# Side-chain replacements in a minibinder for a GIY-YIG nuclease

The target was a bacterial GIY-YIG nuclease family protein.

Target sequence: MFFVYILKCADGSYYTGQTDNLERRVNEHRHGTYCAYTSQRRPIELVFSEAFESRHAALSAEQQIKGWSRAKKEALIEGDFDRISKLASRKKA

Starting binder sequence: QARRYRASPASRRRAARKLEKFFRTSLPEPGRRELERAFGVDSIAGLLAAARRHPERFSRLVLRHVPDGLFREILAQRIRRLAQ

The predicted pose of the binder on its target:
Amino acid sequence: MFFVYILKCADGSYYTGQTDNLERRVNEHRHGTYCAYTSQRRPIELVFSEAFESRHAALSAEQQIKGWSRAKKEALIEGDFDRISKLASRKKA
Amino acid sequence: QARRYRASPASRRRAARKLEKFFRTSLPEPGRRELERAFGVDSIAGLLAAARRHPERFSRLVLRHVPDGLFREILAQRIRRLAQ
Repeated sequence: MFFVYILKCADGSYYTGQTDNLERRVNEHRHGTYCAYTSQRRPIELVFSEAFESRHAALSAEQQIKGWSRAKKEALIEGDFDRISKLASRKKA
Repeated sequence: QARRYRASPASRRRAARKLEKFFRTSLPEPGRRELERAFGVDSIAGLLAAARRHPERFSRLVLRHVPDGLFREILAQRIRRLAQ
């Protein structure tokens, strides 16, 4: 399985990542290893994760979520997918 | 190939909880009624049972109501895990 995840950092920013071992990767972030961005913004909190059966699907999801606004990321974290749909369509009107 | 890092029953339970939340909070009423009619059910528990028993047909019907391509992939993955 491949995982896409979102961490909420101490400064309120969000970090999006992908991994094949979610527990190990989250522990690395907590200890400040292998990622300068989250190391400098500890403590971090795991606020979203989703499992994918394909590496390609997980990488695609990671790239898409990284490009999302803060509001869309927060809607995903809360599981409010109606809000995600509304946010995407409002800007085009 | 990827290997599982978590027990399959726990993954199924997590998928079920996330799908229940989707049915309760995000699926528009017309979409919920269409699925209930198509599978002969009248509750969120019934929708979960239908998704488990007929995952591919359930996915095709529910995804008509989901405009975001990424969320379509997420929902489809949750249904497959539920049915495993």

All structures and outcomes were computed rather than measured, with the effect of each replacement inferred from a prediction of the interface.

## The target's Phe81 and nearby strands

The first step combined p.Lys21Arg and p.Phe71Ile. Lys21, in the binder's first helix, had hydrogen-bonded to the backbone of target Glu78, while Phe71, in its fifth helix, had rested on target Phe81. The pair came out ahead in the prediction and became the working design. Arg21 only grazed target Glu78, but Ile71 touched both Phe81 and Ile84 of the target. A branched aliphatic side chain may have suited this hydrophobic patch, although neither replacement was tested alone.

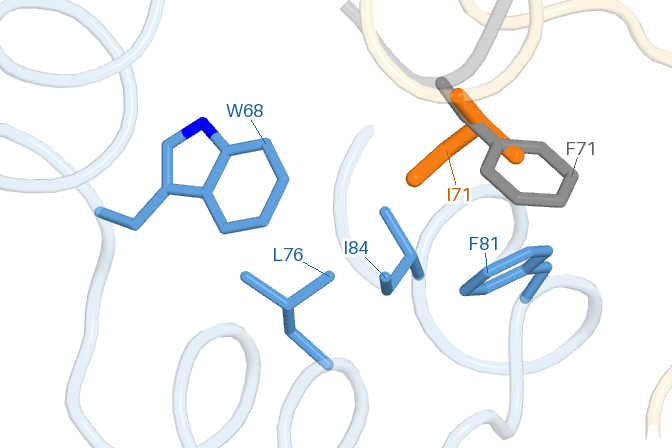
Replacement p.Phe71Ile near target Trp68, Leu76, Phe81 and Ile84, with the old side chain gray, the new one orange and target residues blue. Dashes in these pictures mark polar contacts in a single prediction; the text counts only contacts that most of the models share.

Next came p.Ile74Met and p.Gln77Arg in the fifth helix, where Ile74 had lain against target Glu50 and Gln77 against target Phe52, both strand residues. The prediction put this variant far behind. No reliable binding arrangement emerged, so it was unclear whether the flexible methionine, the long cationic arginine or both were responsible.

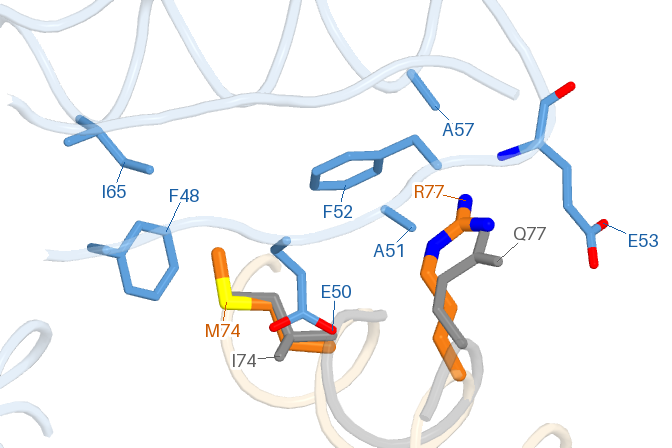
Replacements p.Ile74Met and p.Gln77Arg near target Glu50, Phe52 and Glu53.

The replacements p.Gln77Ala and p.Arg78Ser shortened neighboring side chains. Gln77 had contacted target Phe52, and Arg78 had packed against target Glu50 and Phe81 while forming a salt bridge with that glutamate. This design came out behind. Ala77 shifted to target Glu50, to which Ser78 offered only a hydrogen bond. Losing the charge pair and the cover over the aromatic rings plausibly contributed.

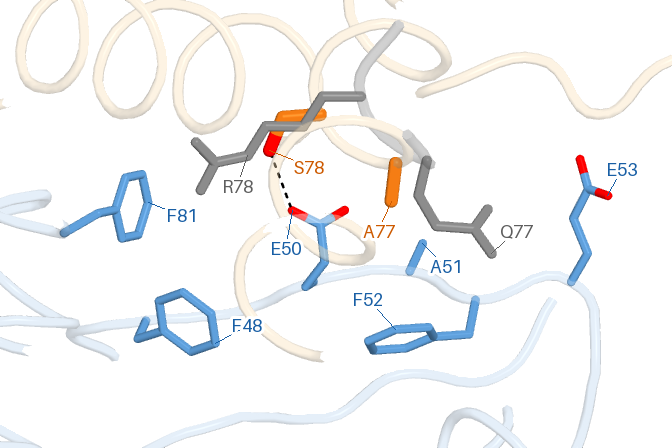
Replacements p.Arg78Ser and p.Gln77Ala near target Glu50, Phe52 and Phe81.

Larger aromatic groups entered with p.Phe22Trp and p.Asp68Phe. Phe22, in the first helix, had leaned on target Phe81, whereas Asp68, in the loop before the fifth helix, had scarcely reached target Ile84. The result fell behind the working design. Trp22 kept the contact with target Phe81, but Phe68 found no stable partner, suggesting that the extra bulk brought little useful packing.

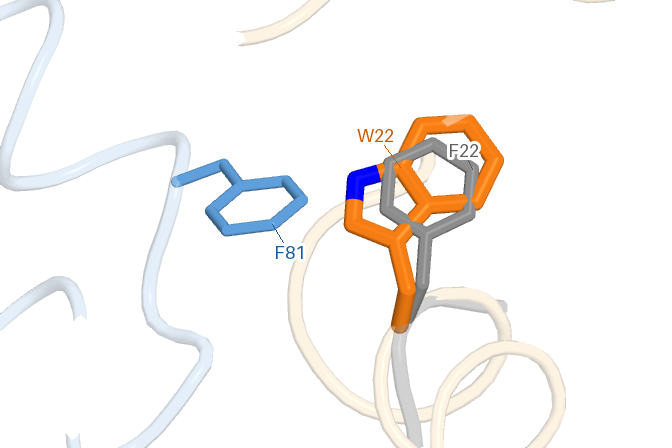
Replacement p.Phe22Trp beside target Phe81.

## The binder's loop and the adjoining helix

The same loop aspartate, with its marginal contact to target Ile84, was then changed alone by p.Asp68Val. This step came out ahead in the prediction and was carried forward. Val68 settled against target Ile84 and Ser85, and binder Gln77 gained a hydrogen bond to the backbone of target Glu53. A compact nonpolar group probably fitted beside the isoleucine better than a carboxylate, which is costly to remove from water.

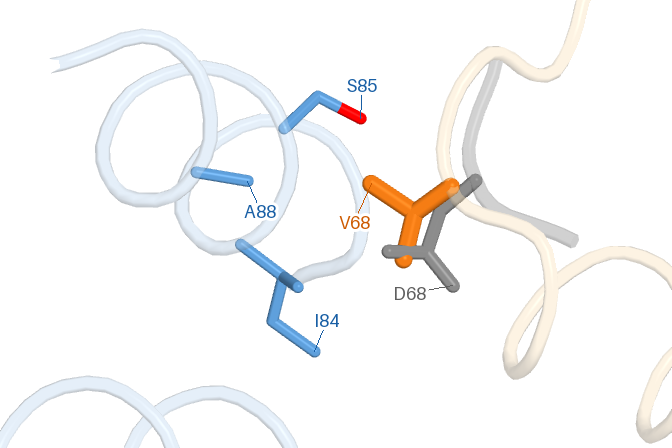
Replacement p.Asp68Val near target Ile84, Ser85 and Ala88.

The following step paired p.Pro67Leu with p.Gln77Asp. Pro67, in the loop, had touched target Ser85, and Gln77 had engaged target Phe52 and the Glu53 backbone. Together they came out behind. Leu67 made no lasting contact, while Asp77 stayed on target Phe52 but lost the hydrogen bond and brought its charge near target Glu53. Aspartate may have been too short to place its carboxylate well, though the loop replacement could also have mattered.

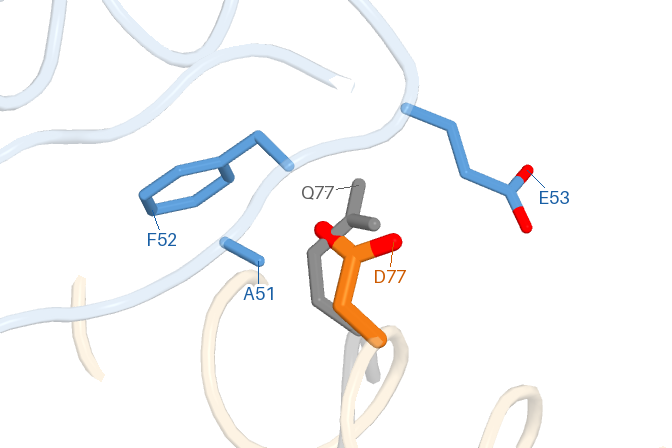
Replacement p.Gln77Asp near target Ala51, Phe52 and Glu53.

With p.Ile71Val, a methyl group was trimmed from the side chain resting on target Phe81 and Ile84. The prediction came out essentially level, and the working design kept isoleucine. Valine preserved both contacts, so the extra carbon appeared dispensable.

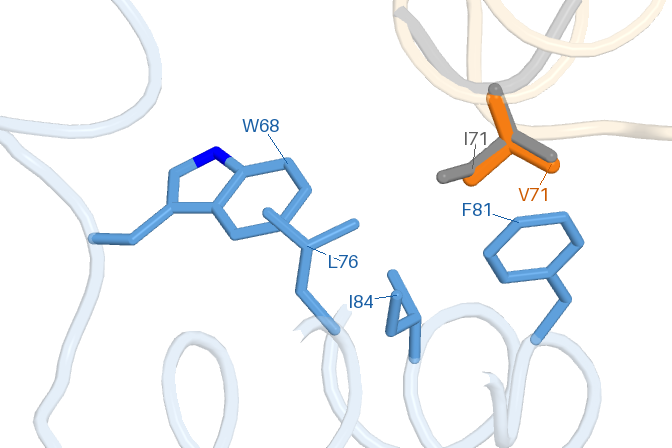
Replacement p.Ile71Val near target Phe81 and Ile84.

The replacement p.Leu70Arg altered a residue early in the fifth helix that had nestled among target Ala61, Gln64, Ile65 and Trp68. It came out far behind, and the model could not place the binder with confidence. This largely nonpolar pocket was probably unable to accommodate a long, charged side chain.

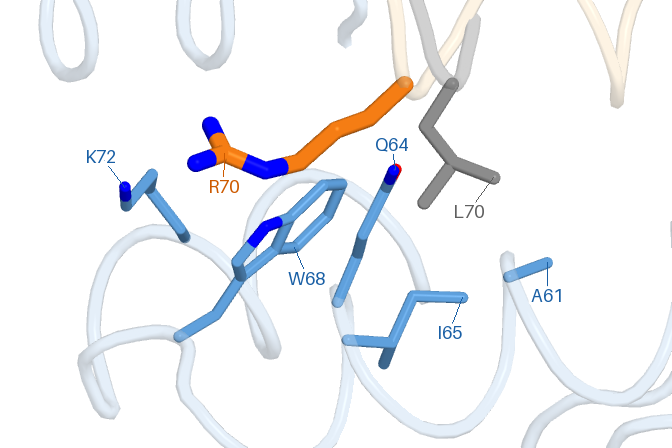
Replacement p.Leu70Arg among target Ala61, Gln64, Ile65 and Trp68.

## Around the target's Glu50 and Glu53

Two conservative replacements followed, p.Ile74Leu and p.Arg80Lys, both in the fifth helix. Ile74 had packed against target Glu50, and Arg80 had only brushed target Glu53. The variant finished behind in the prediction. Leu74 reached target Phe52 and Phe81 as well as Glu50, while Lys80 remained peripheral. The contacts did not explain the setback, but showed that touching more residues need not improve a design.

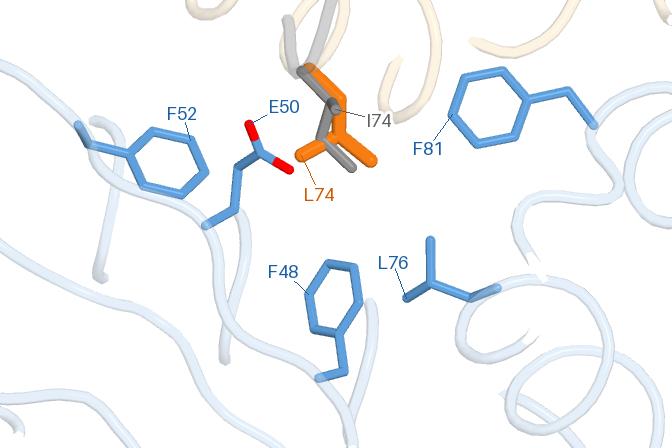
Replacement p.Ile74Leu near target Glu50, Phe52 and Phe81.

The next step joined p.Phe22His to p.Arg81Gln. Phe22 had packed on target Phe81, while binder Arg81, late in the fifth helix, had lain against target Ala51 and hydrogen-bonded to its backbone. The working design stayed ahead of this pair. His22 retained its partner, but Gln81 merely skimmed target Met1 and Ala51, and binder Val68 and Gln77 also lost contacts. Either the more polar ring or the shorter reach of glutamine could have been the cause.

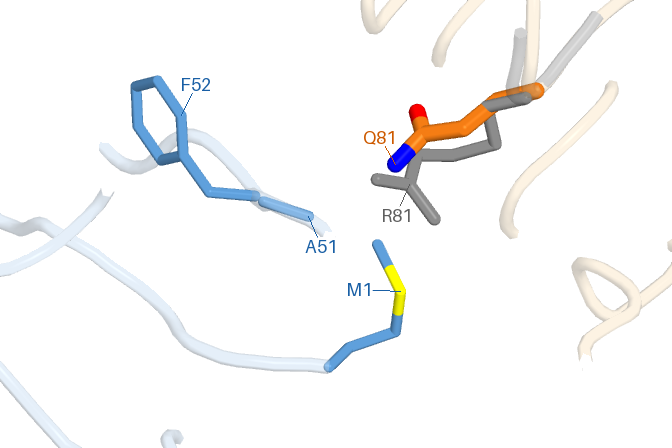
Replacement p.Arg81Gln near target Met1, Ala51 and Phe52.

In the first helix, p.Lys18Glu reversed the charge of a residue that had formed a salt bridge with target Glu50 and a hydrogen bond to the backbone of target Ser49. It came out behind. Both interactions disappeared and Glu18 sat close to the target's Glu50, so attraction had most likely given way to repulsion.

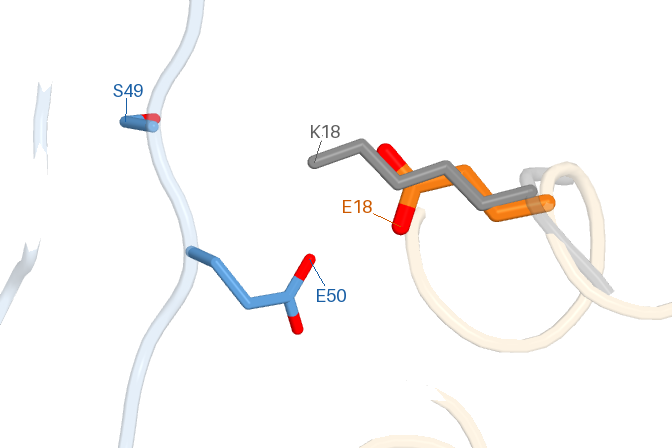
Replacement p.Lys18Glu near target Ser49 and Glu50.

## Along the binder's first and fifth helices

The replacements p.Arg21Gln and p.Leu70Ser were made together. Arg21 had by then been hydrogen-bonded to the backbone of target Glu78, and Leu70 had filled the pocket beside target Ile65 and Trp68. The prediction left this design far behind. Gln21 bonded to the backbone of target Glu78 and Gly79, but Ser70 contacted only target Gln64, and binder Val68 lost its packing. The vacated pocket seemed the likelier cause, given the earlier result with arginine there.

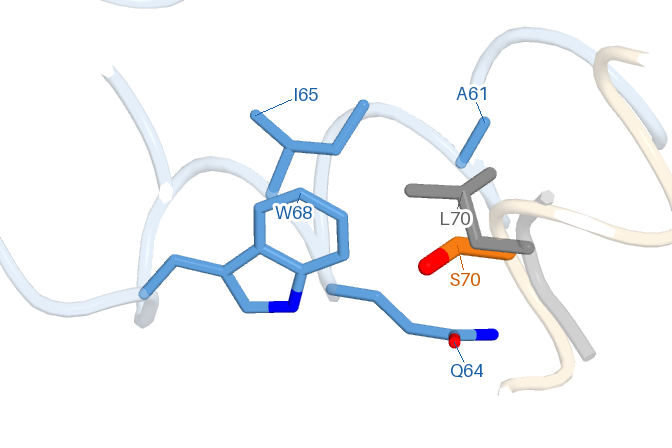
Replacement p.Leu70Ser among target Ala61, Gln64, Ile65 and Trp68.

Another step combined p.Gln77Arg and p.Arg78Lys. Gln77 had met target Phe52 and the Glu53 backbone, and Arg78 had spanned target Glu50 and Phe81, pairing with the acid. This variant came out far behind, with no dependable placement on the target. Arginine at position 77 had accompanied a similar outcome before, but its effect could not be separated from that of the lysine.

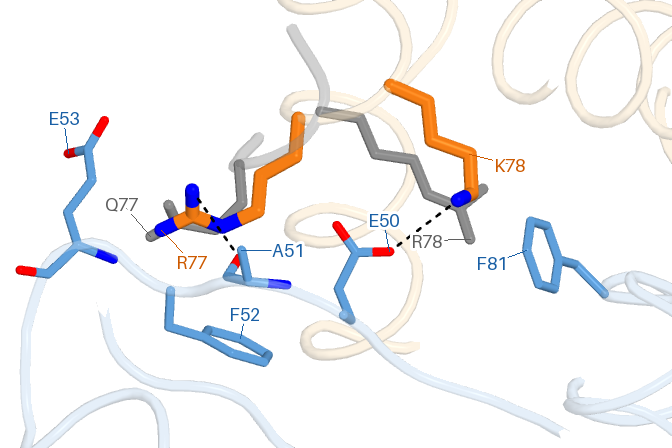
Replacements p.Gln77Arg and p.Arg78Lys near target Glu50, Phe52, Glu53 and Phe81.

Acidic residues were introduced by p.Pro67Asp and p.Gln77Glu, at positions that had contacted target Ser85 and the target's Phe52 and Glu53, respectively. The combination moved ahead in the prediction and became the working design. Asp67 hydrogen-bonded to target Ser85, and Glu77 kept both the packing and the backbone hydrogen bond of glutamine. The new loop bond may have supplied the gain. Negative charge was evidently tolerated at position 77, suggesting that length had mattered in the earlier aspartate variant.

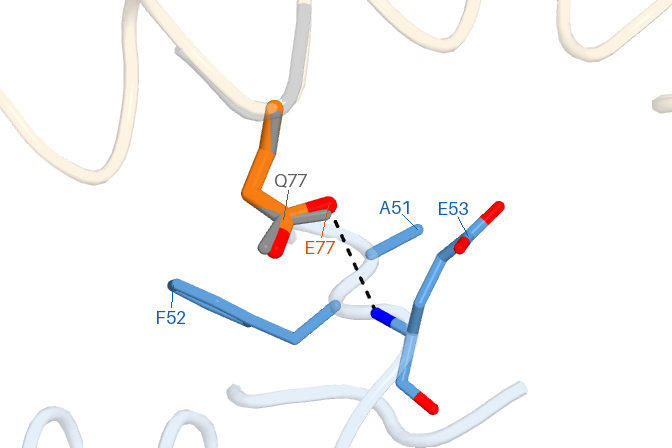
Replacement p.Gln77Glu near target Ala51, Phe52 and Glu53.

Three replacements then came at once: p.Leu61Ile, p.Ile71Val and p.Glu73Gln. Leu61, in the fourth helix, had lacked a consistent target contact, Ile71 had rested on target Phe81 and Ile84, and Glu73, in the fifth helix, had grazed target Ala57 and Gln64. The trio came out ahead, and all were retained. Ile61 remained away from the target, Val71 kept its partners and Gln73 made only faint contacts, now including target Phe52. Valine alone had been neutral, which pointed toward the other replacements, but the contacts offered no clear explanation.

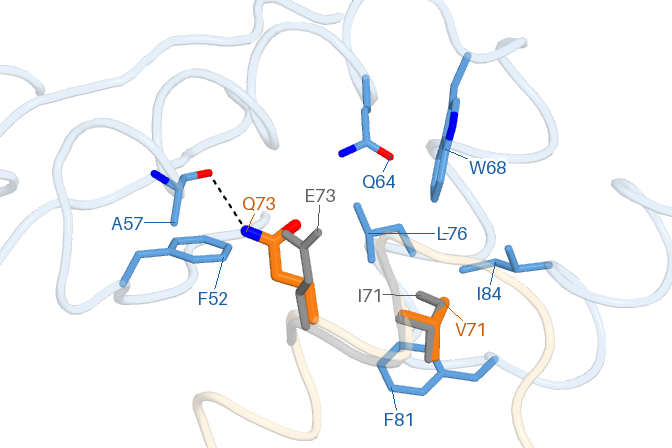
Replacements p.Ile71Val and p.Glu73Gln near target Phe52, Ala57, Gln64, Phe81 and Ile84.

The replacement p.Arg78Lys was next made alone, at the residue that had packed against target Glu50 and paired with its charge. The prediction placed it far behind. Lys78 kept the salt bridge but not the packing, and binder Lys18, Arg21 and Ser26 lost hydrogen bonds to the backbone of target Ser49, Glu78 and Phe81, respectively, although Ser26 found target Asp82. Positive charge alone was thus insufficient, and arginine's broad guanidinium group may have helped to seat both helices.

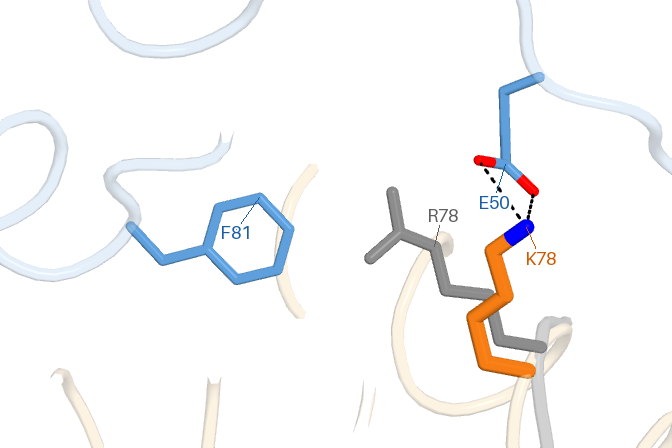
Replacement p.Arg78Lys near target Glu50 and Phe81.

A further step paired p.Leu70Asn with p.Arg80Tyr. Leu70 had been lodged against target Ala61, Ile65 and Trp68, whereas Arg80 had hardly touched target Glu53. The design trailed far behind, and no trustworthy complex was predicted. A polar amide in the hydrophobic pocket was the probable cause, consistent with the other Leu70 variants, although tyrosine could have contributed.

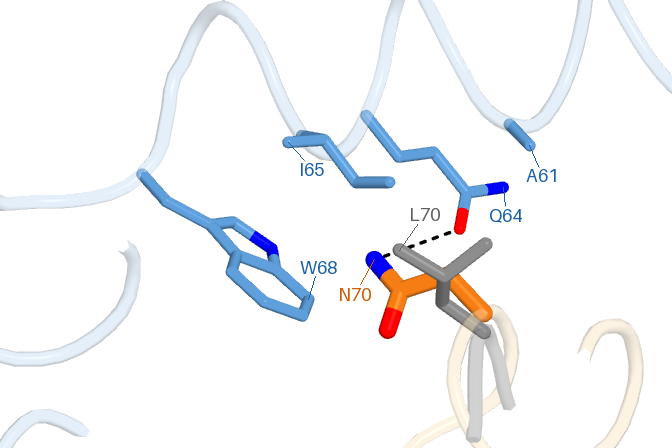
Replacement p.Leu70Asn among target Ala61, Gln64, Ile65 and Trp68.

The replacements p.Lys18Asn and p.Glu77Tyr acted on both sides of the target's strand contact. Lys18 had engaged target Ser49 and Glu50, and Glu77 had engaged target Phe52 and the Glu53 backbone. This pair came out far behind in the prediction. Asn18 had no steady partner, while Tyr77 lay against target Phe52 and Glu53 without the hydrogen bond. Aromatic packing apparently did not compensate for the polar interactions lost across the two positions.

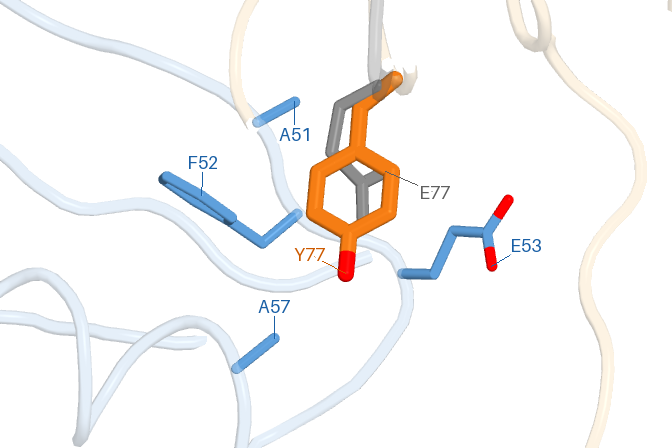
Replacement p.Glu77Tyr near target Ala51, Phe52, Glu53 and Ala57.

## The interface as a whole

The best design carried p.Lys21Arg, p.Leu61Ile, p.Pro67Asp, p.Asp68Val, p.Phe71Val, p.Glu73Gln and p.Gln77Glu. It came out far ahead of the starting design, with a confidently predicted interface.

Final binder sequence: QARRYRASPASRRRAARKLERFFRTSLPEPGRRELERAFGVDSIAGLLAAARRHPERFSRIVLRHVDVGLVRQILAERIRRLAQ

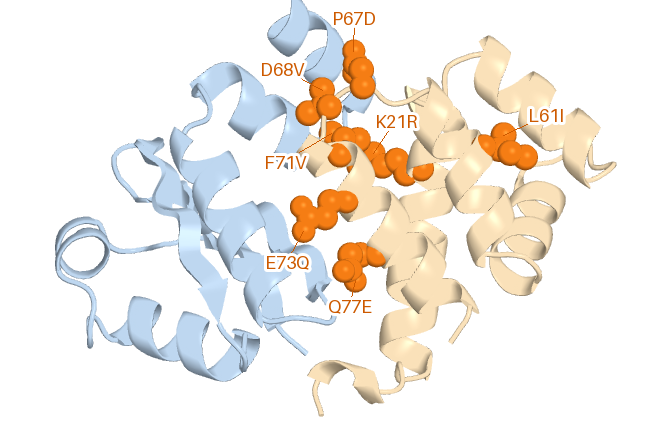
The final complex, with the target pale blue, the binder pale orange and side chains differing from the start shown as orange spheres.

On the target's nonpolar surfaces, the predictions favored aliphatic side chains of modest size: binder Leu70 in the pocket formed by target Ala61, Ile65 and Trp68, valine or isoleucine at position 71 against target Phe81 and Ile84, and Val68 beside target Ile84 and Ser85. Binder Phe22 and Ile74 were best left in place, though they were only varied alongside other replacements.

At the polar contacts, the predictions favored binder Lys18 and specifically Arg78 around target Glu50. They also supported glutamate or glutamine at position 77, long enough to cover target Phe52 and reach the Glu53 backbone, and, less directly, Asp67 as a partner for target Ser85. They argued against polar or charged residues at position 70, an acid at position 18, and shortening Arg78 or exchanging it for lysine.